Student: What are the target and the starting design, and how do they fit together?

Tutor: The target is a bacterial protein containing a cyclic nucleotide-binding domain: MSKIEELKKISIFAGFSDGEMGKLAPLFGERKFQAGEVMIPEQAENREVMILVDGQVAVEVATSLGQSSEKLVLTMELTPGRIIEWSCAIDTVKSGGTASARAVKETTVLVADGQAVFKACREDPGMGVKFIHQILLVVASRLKDTRLQLVSMAAQCNS

The starting design is an 81-residue minibinder: MKEKKKSKKKKKLFRFLLRFLENEINKAAVLTKFLEFLLEFAENSGDGGGDFGVEAARRFRKFFRDAVPSFLRLIRAIRRN

The predicted pose of the binder on its target:
Amino acid sequence: MSKIEELKKISIFAGFSDGEMGKLAPLFGERKFQAGEVMIPEQAENREVMILVDGQVAVEVATSLGQSSEKLVLTMELTPGRIIEWSCAIDTVKSGGTASARAVKETTVLVADGQAVFKACREDPGMGVKFIHQILLVVASRLKDTRLQLVSMAAQCNS
Amino acid sequence: MKEKKKSKKKKKLFRFLLRFLENEINKAAVLTKFLEFLLEFAENSGDGGGDFGVEAARRFRKFFRDAVPSFLRLIRAIRRN
Repeated sequence: MSKIEELKKISIFAGFSDGEMGKLAPLFGERKFQAGEVMIPEQAENREVMILVDGQVAVEVATSLGQSSEKLVLTMELTPGRIIEWSCAIDTVKSGGTASARAVKETTVLVADGQAVFKACREDPGMGVKFIHQILLVVASRLKDTRLQLVSMAAQCNS
Repeated sequence: MKEKKKSKKKKKLFRFLLRFLENEINKAAVLTKFLEFLLEFAENSGDGGGDFGVEAARRFRKFFRDAVPSFLRLIRAIRRN
């Protein structure tokens, strides 16, 4: 199966033309993670874009520093085509408080060099608008999930 | 009693979530500006995202302008408890 055929089965890419996919597909390679493996360490400089193909990913934030770190699961990503990591798009590791990502079970992702992806977006802005829009949808969803968790915790503390 | 320990643990957790939320908001703002840049460049080439892309960028810009103060107020209210 060609990479274009494989990528188009993933929902995020359903709206891209074959020509657009011809520009994106060569940038992505497959990577596998074992159950329990940390895919993206918190505060790491991540230069890659990651998209879920199969498996389950816990997006986590450490609740303490040091060896006794407890982690809060902010969200679970289990839908094929979901973008897991895009921090490379914003030219920053300055904030340092990004979430980590851990494979809950054996997980397969598509990985691309972030600068290569965003260079391709700049060179084909019509395609780029589609891709950046997909990232922003994930960001909005994670903000919503985080707010719901904060409200839920506040309600539990008040009862 | 146990309530003081729960309060300290709650404050640590909310502080980390506040940092995370602020970082995600900043990331979203940068991505929204990148989307706006792409739309302007695409319009100049005559093969842009059209009305869809412009409306998407406008919606995300408005979302962050309206939502960020609301999220910060919520976090502050939780931290006082």

Its first helix runs from target Met153 and the strands around Val61 and Leu72, past Trp86 and Ile90, to Ile132 and Pro125. Its second follows the target helix from His133 to Ala154. Every structure and binding effect here is a computed prediction, with nothing measured. Each round edits the best design so far, the parent.

Student: Tell me what K10F with F20L does to predicted affinity.

Tutor: It lowers it. In the first helix, binder Lys10 rests against target Cys157, while Phe20 lies among target Val61, Leu74, Ala99 and Thr146. Leucine may underfill that space, but the edited binder cannot be placed reliably, so its contacts are unknown.

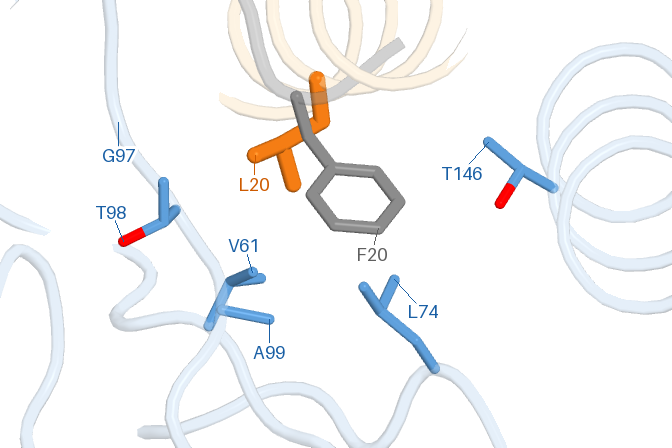
F20L near target Val61, Leu74 and Thr146, with the old side chain gray, the new one orange and target residues blue. These views use one predicted model apiece and draw its polar contacts as dashes; the text goes by what most predictions agree on, which may be fewer bonds.

Student: Assume E43D and F71N are introduced. Is binding predicted to drop?

Tutor: No, it's predicted to rise, and both carry forward. Binder position 43 has no lasting target contact either way. In the second helix, Phe71 lies against target Leu143 and Arg147, whereas Asn71 only grazes Arg147. Shedding the ring may let the helices settle, since binder Phe64 now reaches target Ala140, but neither edit is tested alone.

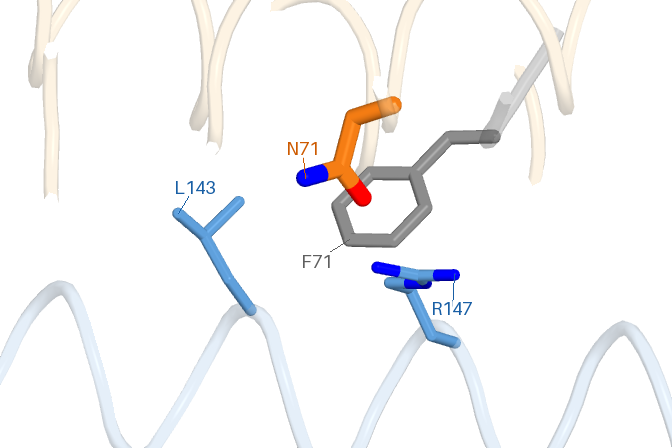
F71N beside target Leu143 and Arg147.

Student: Do F20L and L35K leave affinity intact?

Tutor: No, predicted affinity drops sharply, and no dependable pose emerges. Besides removing the binder's Phe20 ring, this puts a charge where Leu35 covers target Val129 and Ile132. Burying lysine against such greasy side chains is usually costly, so either edit could be responsible.

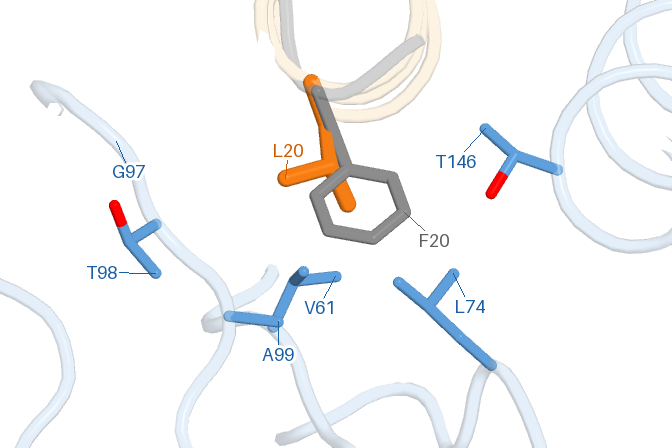
F20L among target Val61, Leu74, Ala99 and Thr146.

Student: True or false: F14L with L35Y makes a weaker binder.

Tutor: False, it's predicted to be stronger and becomes the parent. Binder Leu14 keeps the old ring's contacts with target Met153 and Ala154, trading Leu150 for Cys157. Tyr35 still covers target Val129 and Ile132, adds Leu136, and hydrogen-bonds to His133. Either a better fit or that polar contact could help.

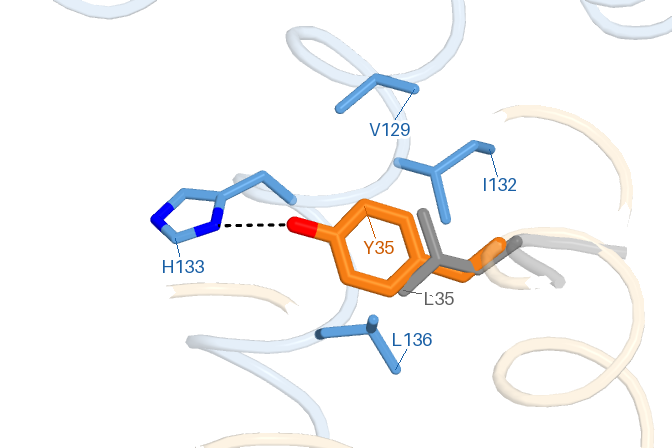
L35Y with target Val129, Ile132, His133 and Leu136.

Student: Compared with the parent, does the version with L17W, A42V and F64M bind better?

Tutor: Yes, modelled binding improves, and all three stay. Binder Leu17 meets target Leu72, Gln149, Leu150 and Met153. The broader Trp17 also reaches Val61, Leu74 and Thr146, bridging the target's strands and helix. Binder Val42 touches target Pro125 as alanine does, and Met64 sits more lightly than phenylalanine around target Ala140. Tryptophan is the likeliest contributor, though that is an inference.

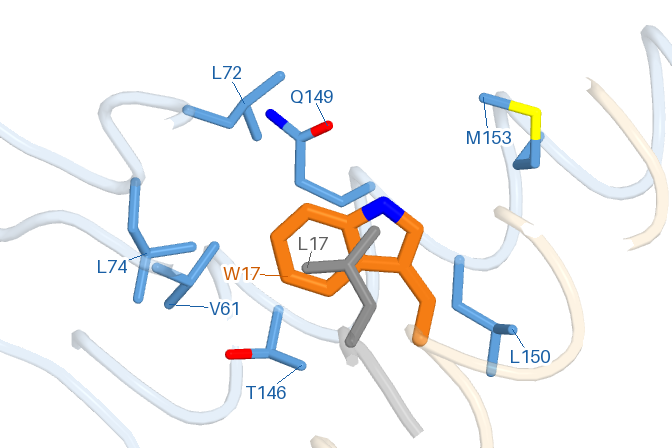
L17W between target Val61, Leu74, Thr146 and Met153.

Student: Tell me what E24R with I25L does.

Tutor: Predicted affinity stays about level, so the parent stands. Binder Glu24 only skims target Arg142, Leu143 and Thr146, and Arg24 brings a like charge near Arg142. Position 25 brushes target Leu143 with either side chain. Both seem too loosely engaged here to matter much.

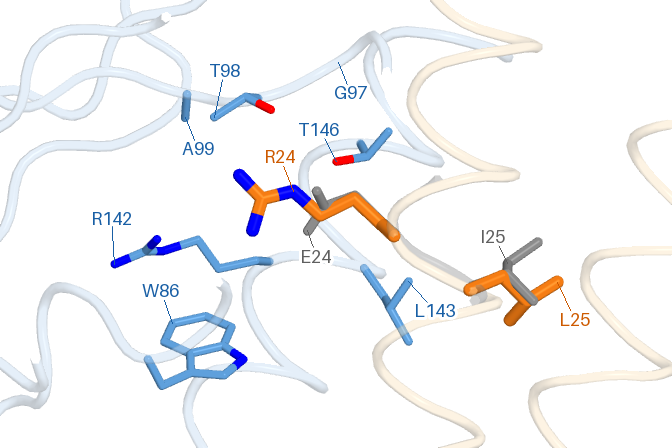
E24R and I25L near target Arg142, Leu143 and Thr146.

Student: Assume L14Y and F60T go in. Is binding predicted to drop?

Tutor: Yes, steeply. Binder Tyr14 keeps target Met153 and Ala154 but loses Cys157. In the second helix, Phe60 covers target His133, Leu136 and Leu137, while Thr60 hydrogen-bonds to His133 and lets go of Leu137. The new bond may be poor compensation for lost hydrophobic cover.

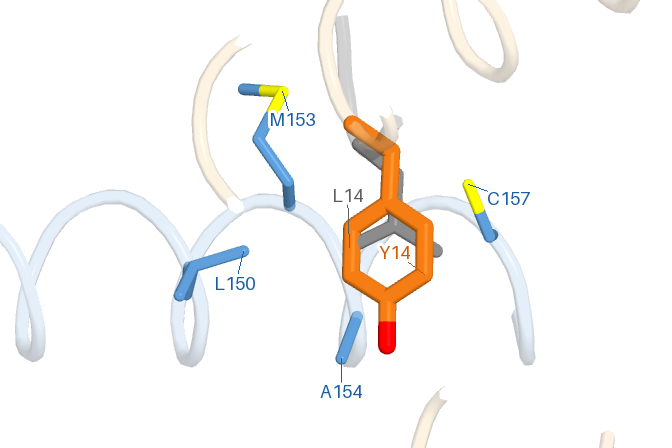
L14Y beside target Met153, Ala154 and Cys157.

Student: Do L18S and L21Y leave affinity intact?

Tutor: No, computed affinity falls a long way. Binder Leu18 leans on target Leu150, which the small, polar Ser18 hardly reaches. Tyr21 extends beyond leucine's contact with target Thr146 to Leu143, Arg147 and Leu150. Farther along, binder Leu38 loses target Ile132, so the bulky ring may be disturbing how the helix sits.

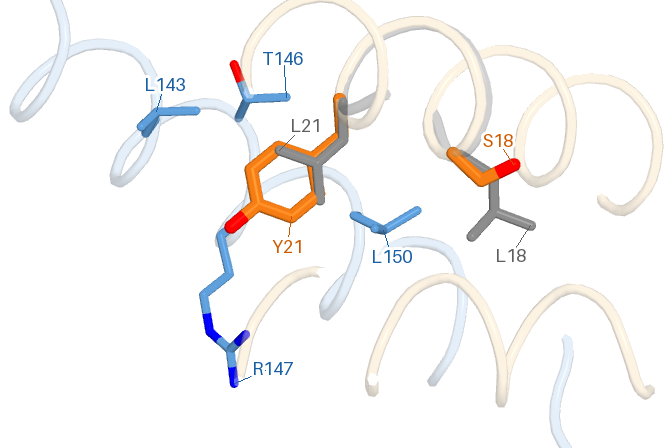
L21Y and L18S facing target Leu143, Thr146, Arg147 and Leu150.

Student: True or false: L14F with N71D weakens binding.

Tutor: True, it's predicted to be much weaker. Binder Phe14 regains target Leu150 and gives up Cys157. Asp71 replaces asparagine's hydrogen bond to target Arg147 with a salt bridge, which sounds favorable, but binder Phe60 loses target His133 and Leu137. Both rings tried in place of Leu14 miss Cys157 and accompany large losses, though always with another edit.

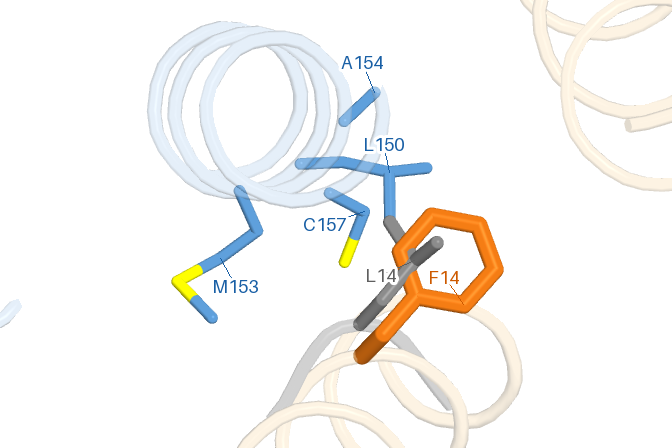
L14F with target Leu150, Met153, Ala154 and Cys157.

Student: Does the version with K10F, K12R and S70N improve on the parent?

Tutor: No, predicted binding declines. Binder Phe10 settles against target Cys157, which lysine only grazes, while Leu14 loses Cys157 and Ala154. The ring may simply displace a useful neighbor. Arg12 also drops lysine's contact with target Leu65, and Asn70 loses serine's faint touch on target Arg147.

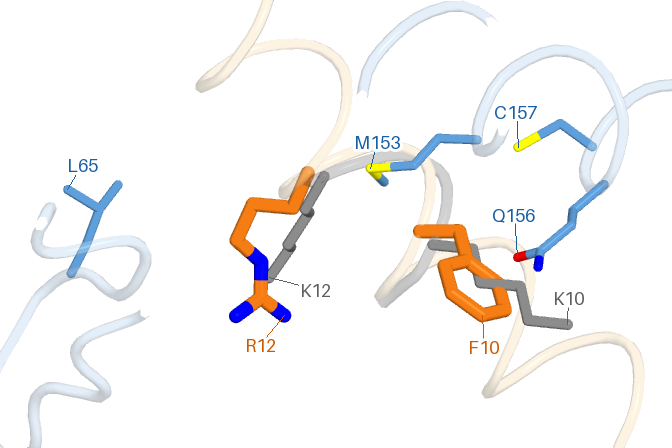
K10F and K12R near target Leu65, Gln156 and Cys157.

Student: Tell me what F34I with L74P does.

Tutor: It greatly lowers predicted affinity and leaves the pose uncertain. In the parent, binder Phe34 sits among target Cys121, Arg122 and Ile132, and binder Leu74 meets target Arg147, Leu150 and Val151. Isoleucine lacks the ring's reach, and proline probably disrupts the second helix.

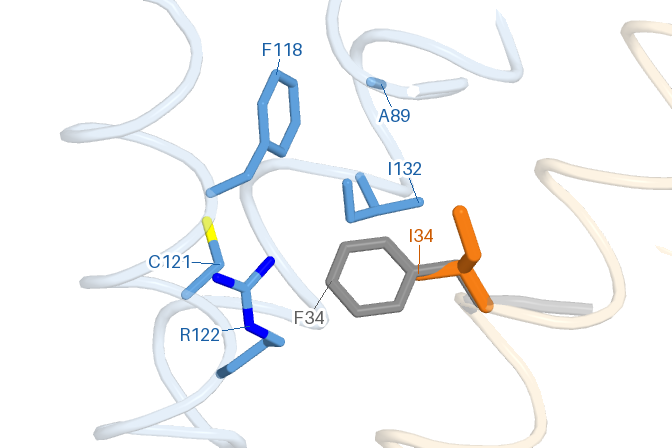
F34I near target Phe118, Cys121, Arg122 and Ile132.

Student: Assume L31R and F34N are made. Is binding predicted to drop?

Tutor: Yes, heavily, again without a trustworthy pose. Binder Leu31 touches target Trp86, next to the site Phe34 fills. Arginine and asparagine would bring charge and polar groups into a largely hydrophobic patch, presumably with few partners to replace the water they shed.

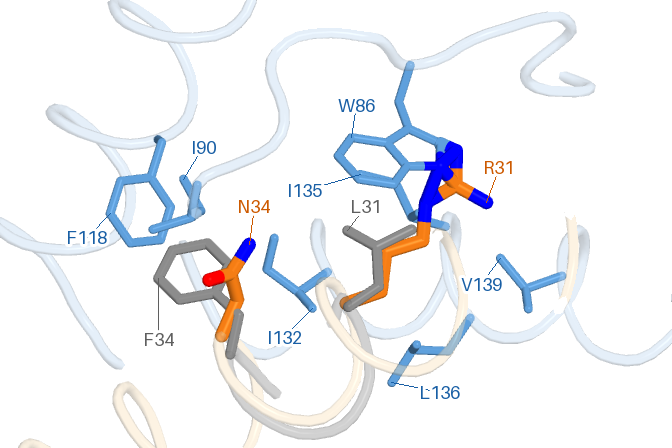
L31R and F34N facing target Trp86, Ile90, Phe118 and Ile132.

Student: Do L31V and Y35L leave affinity intact?

Tutor: Predicted affinity actually increases, making this the parent. Binder Val31 reaches target Ile90, Ile135 and Leu136 as well as Trp86. Leu35 gives up tyrosine's hydrogen bond to target His133 but keeps Val129, Ile132 and Leu136. Smaller side chains may allow closer seating, as binder Ala57 now meets target His133 and binder Asp51 forms a salt bridge with target Lys130.

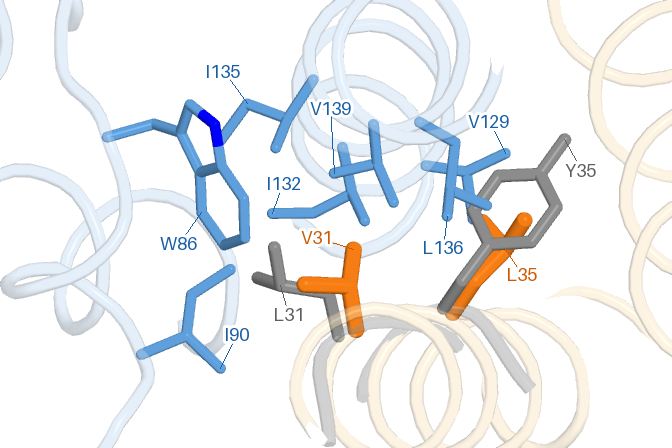
L31V and Y35L against target Trp86, Ile90, Val129, Ile132 and Leu136.

Student: True or false: I25K with F37I makes a weaker binder.

Tutor: True, far weaker in the prediction. Binder Lys25 loses isoleucine's slight contact with target Leu143, and Ile37 meets target Ile132 where phenylalanine skims Arg122. The binder shifts, pulling Leu14 off target Met153, Ala154 and Cys157. The modest contacts of the original residues don't explain that movement.

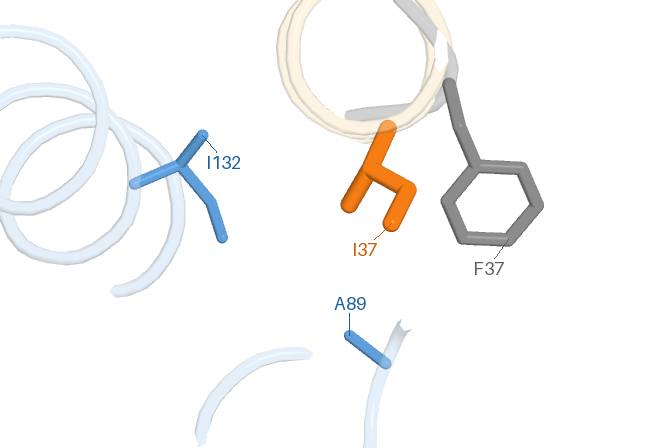
F37I near target Ala89 and Ile132, with the old binder laid onto the new pose.

Student: Against the parent, is binding improved by F16R with V30F?

Tutor: No, it's expected to decline markedly. Binder Phe16 lies along target Val61, Ala62 and Thr63. Arg16 keeps only Val61, though it forms a salt bridge with target Glu42. Phe30 meets target Ile90 just as valine does, and the binder's Asp51 salt bridge disappears. Lost strand coverage or crowding at position 30 could be the cause.

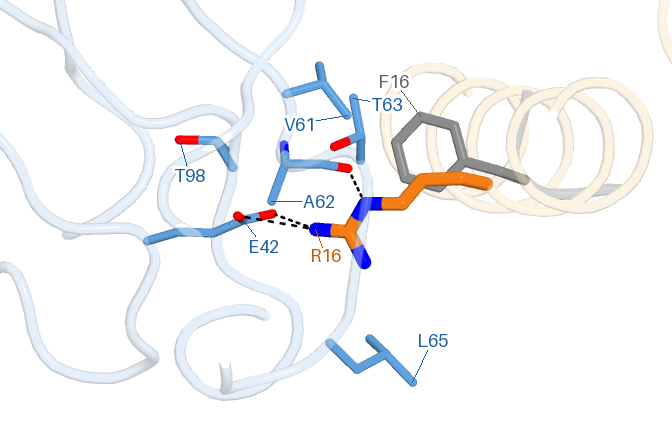
F16R near target Glu42, Val61, Ala62 and Thr63.

Student: Tell me what F16I with L35Y does.

Tutor: It lowers predicted affinity substantially. Binder Ile16 touches target Thr63 and Leu72 but leaves Val61 and Ala62, and binder Trp17 and Phe20 lose Val61 too. Tyr35 restores its hydrogen bond to target His133. Since tyrosine also features in an earlier gain, losing the Phe16 ring is the likelier problem, although Tyr35 may suit this parent less well.

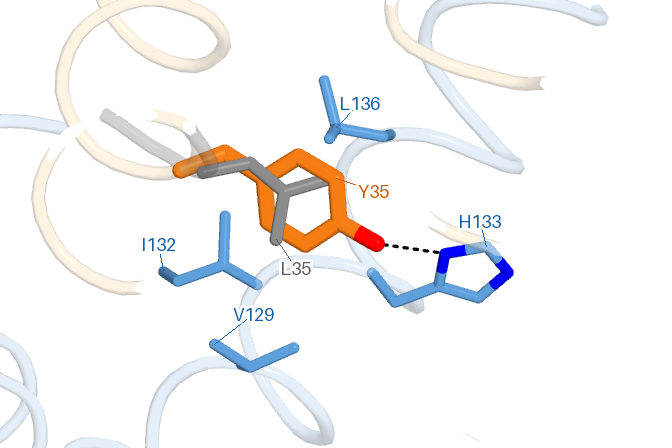
L35Y beside target Val129, Ile132, His133 and Leu136.

Student: Which design comes out best overall?

Tutor: The one from round 13, with a confidently modelled interface and far better predicted binding than the start. It carries F14L, L17W, L31V, A42V, E43D, F64M and F71N, with position 35 back to leucine: MKEKKKSKKKKKLLRFWLRFLENEINKAAVVTKFLEFLLEFVDNSGDGGGDFGVEAARRFRKFMRDAVPSNLRLIRAIRRN

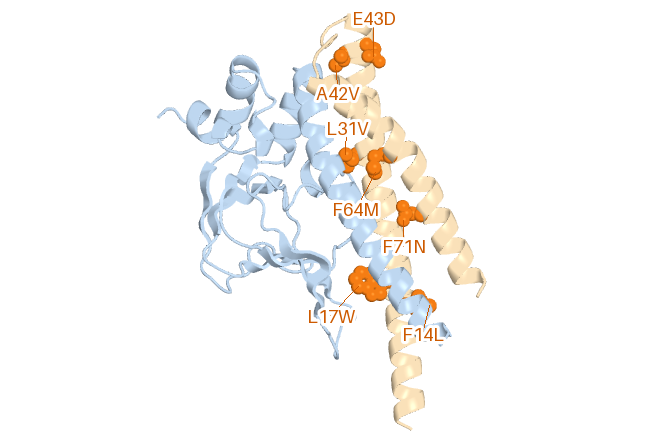
The final complex, with the target pale blue, the binder pale orange and side chains that differ from the start as orange spheres.

Student: What does this target want from a binder?

Tutor: The predictions favor a long hydrophobic face with carefully sized side chains, though edits come in groups, so individual preferences are inferred. On the binder's first helix, they favor aromatic Phe16, Trp17 and Phe20 around target Val61, with Leu14 and Leu18 against the target helix bearing Leu150 and Met153. Farther along, they favor compact Val31 by target Trp86 and Ile90, and Phe34, Leu35 and Leu38 around target Ile132.

On the second helix, binder Phe60 and Met64 cover target Leu136 and Ala140, while Leu74 and Ile78 cover target Leu150. Polar contacts supplement this, from binder Asn71 to target Arg147 and from the loop's Asp51 to target Lys130.

The predictions argue against charges at binder positions 31 and 35, rings at 10, 14 and 21, proline within a helix, and giving up phenylalanine at 16, 20, 34 or 60. A new salt bridge or hydrogen bond seems a poor trade when hydrophobic contact is lost with it.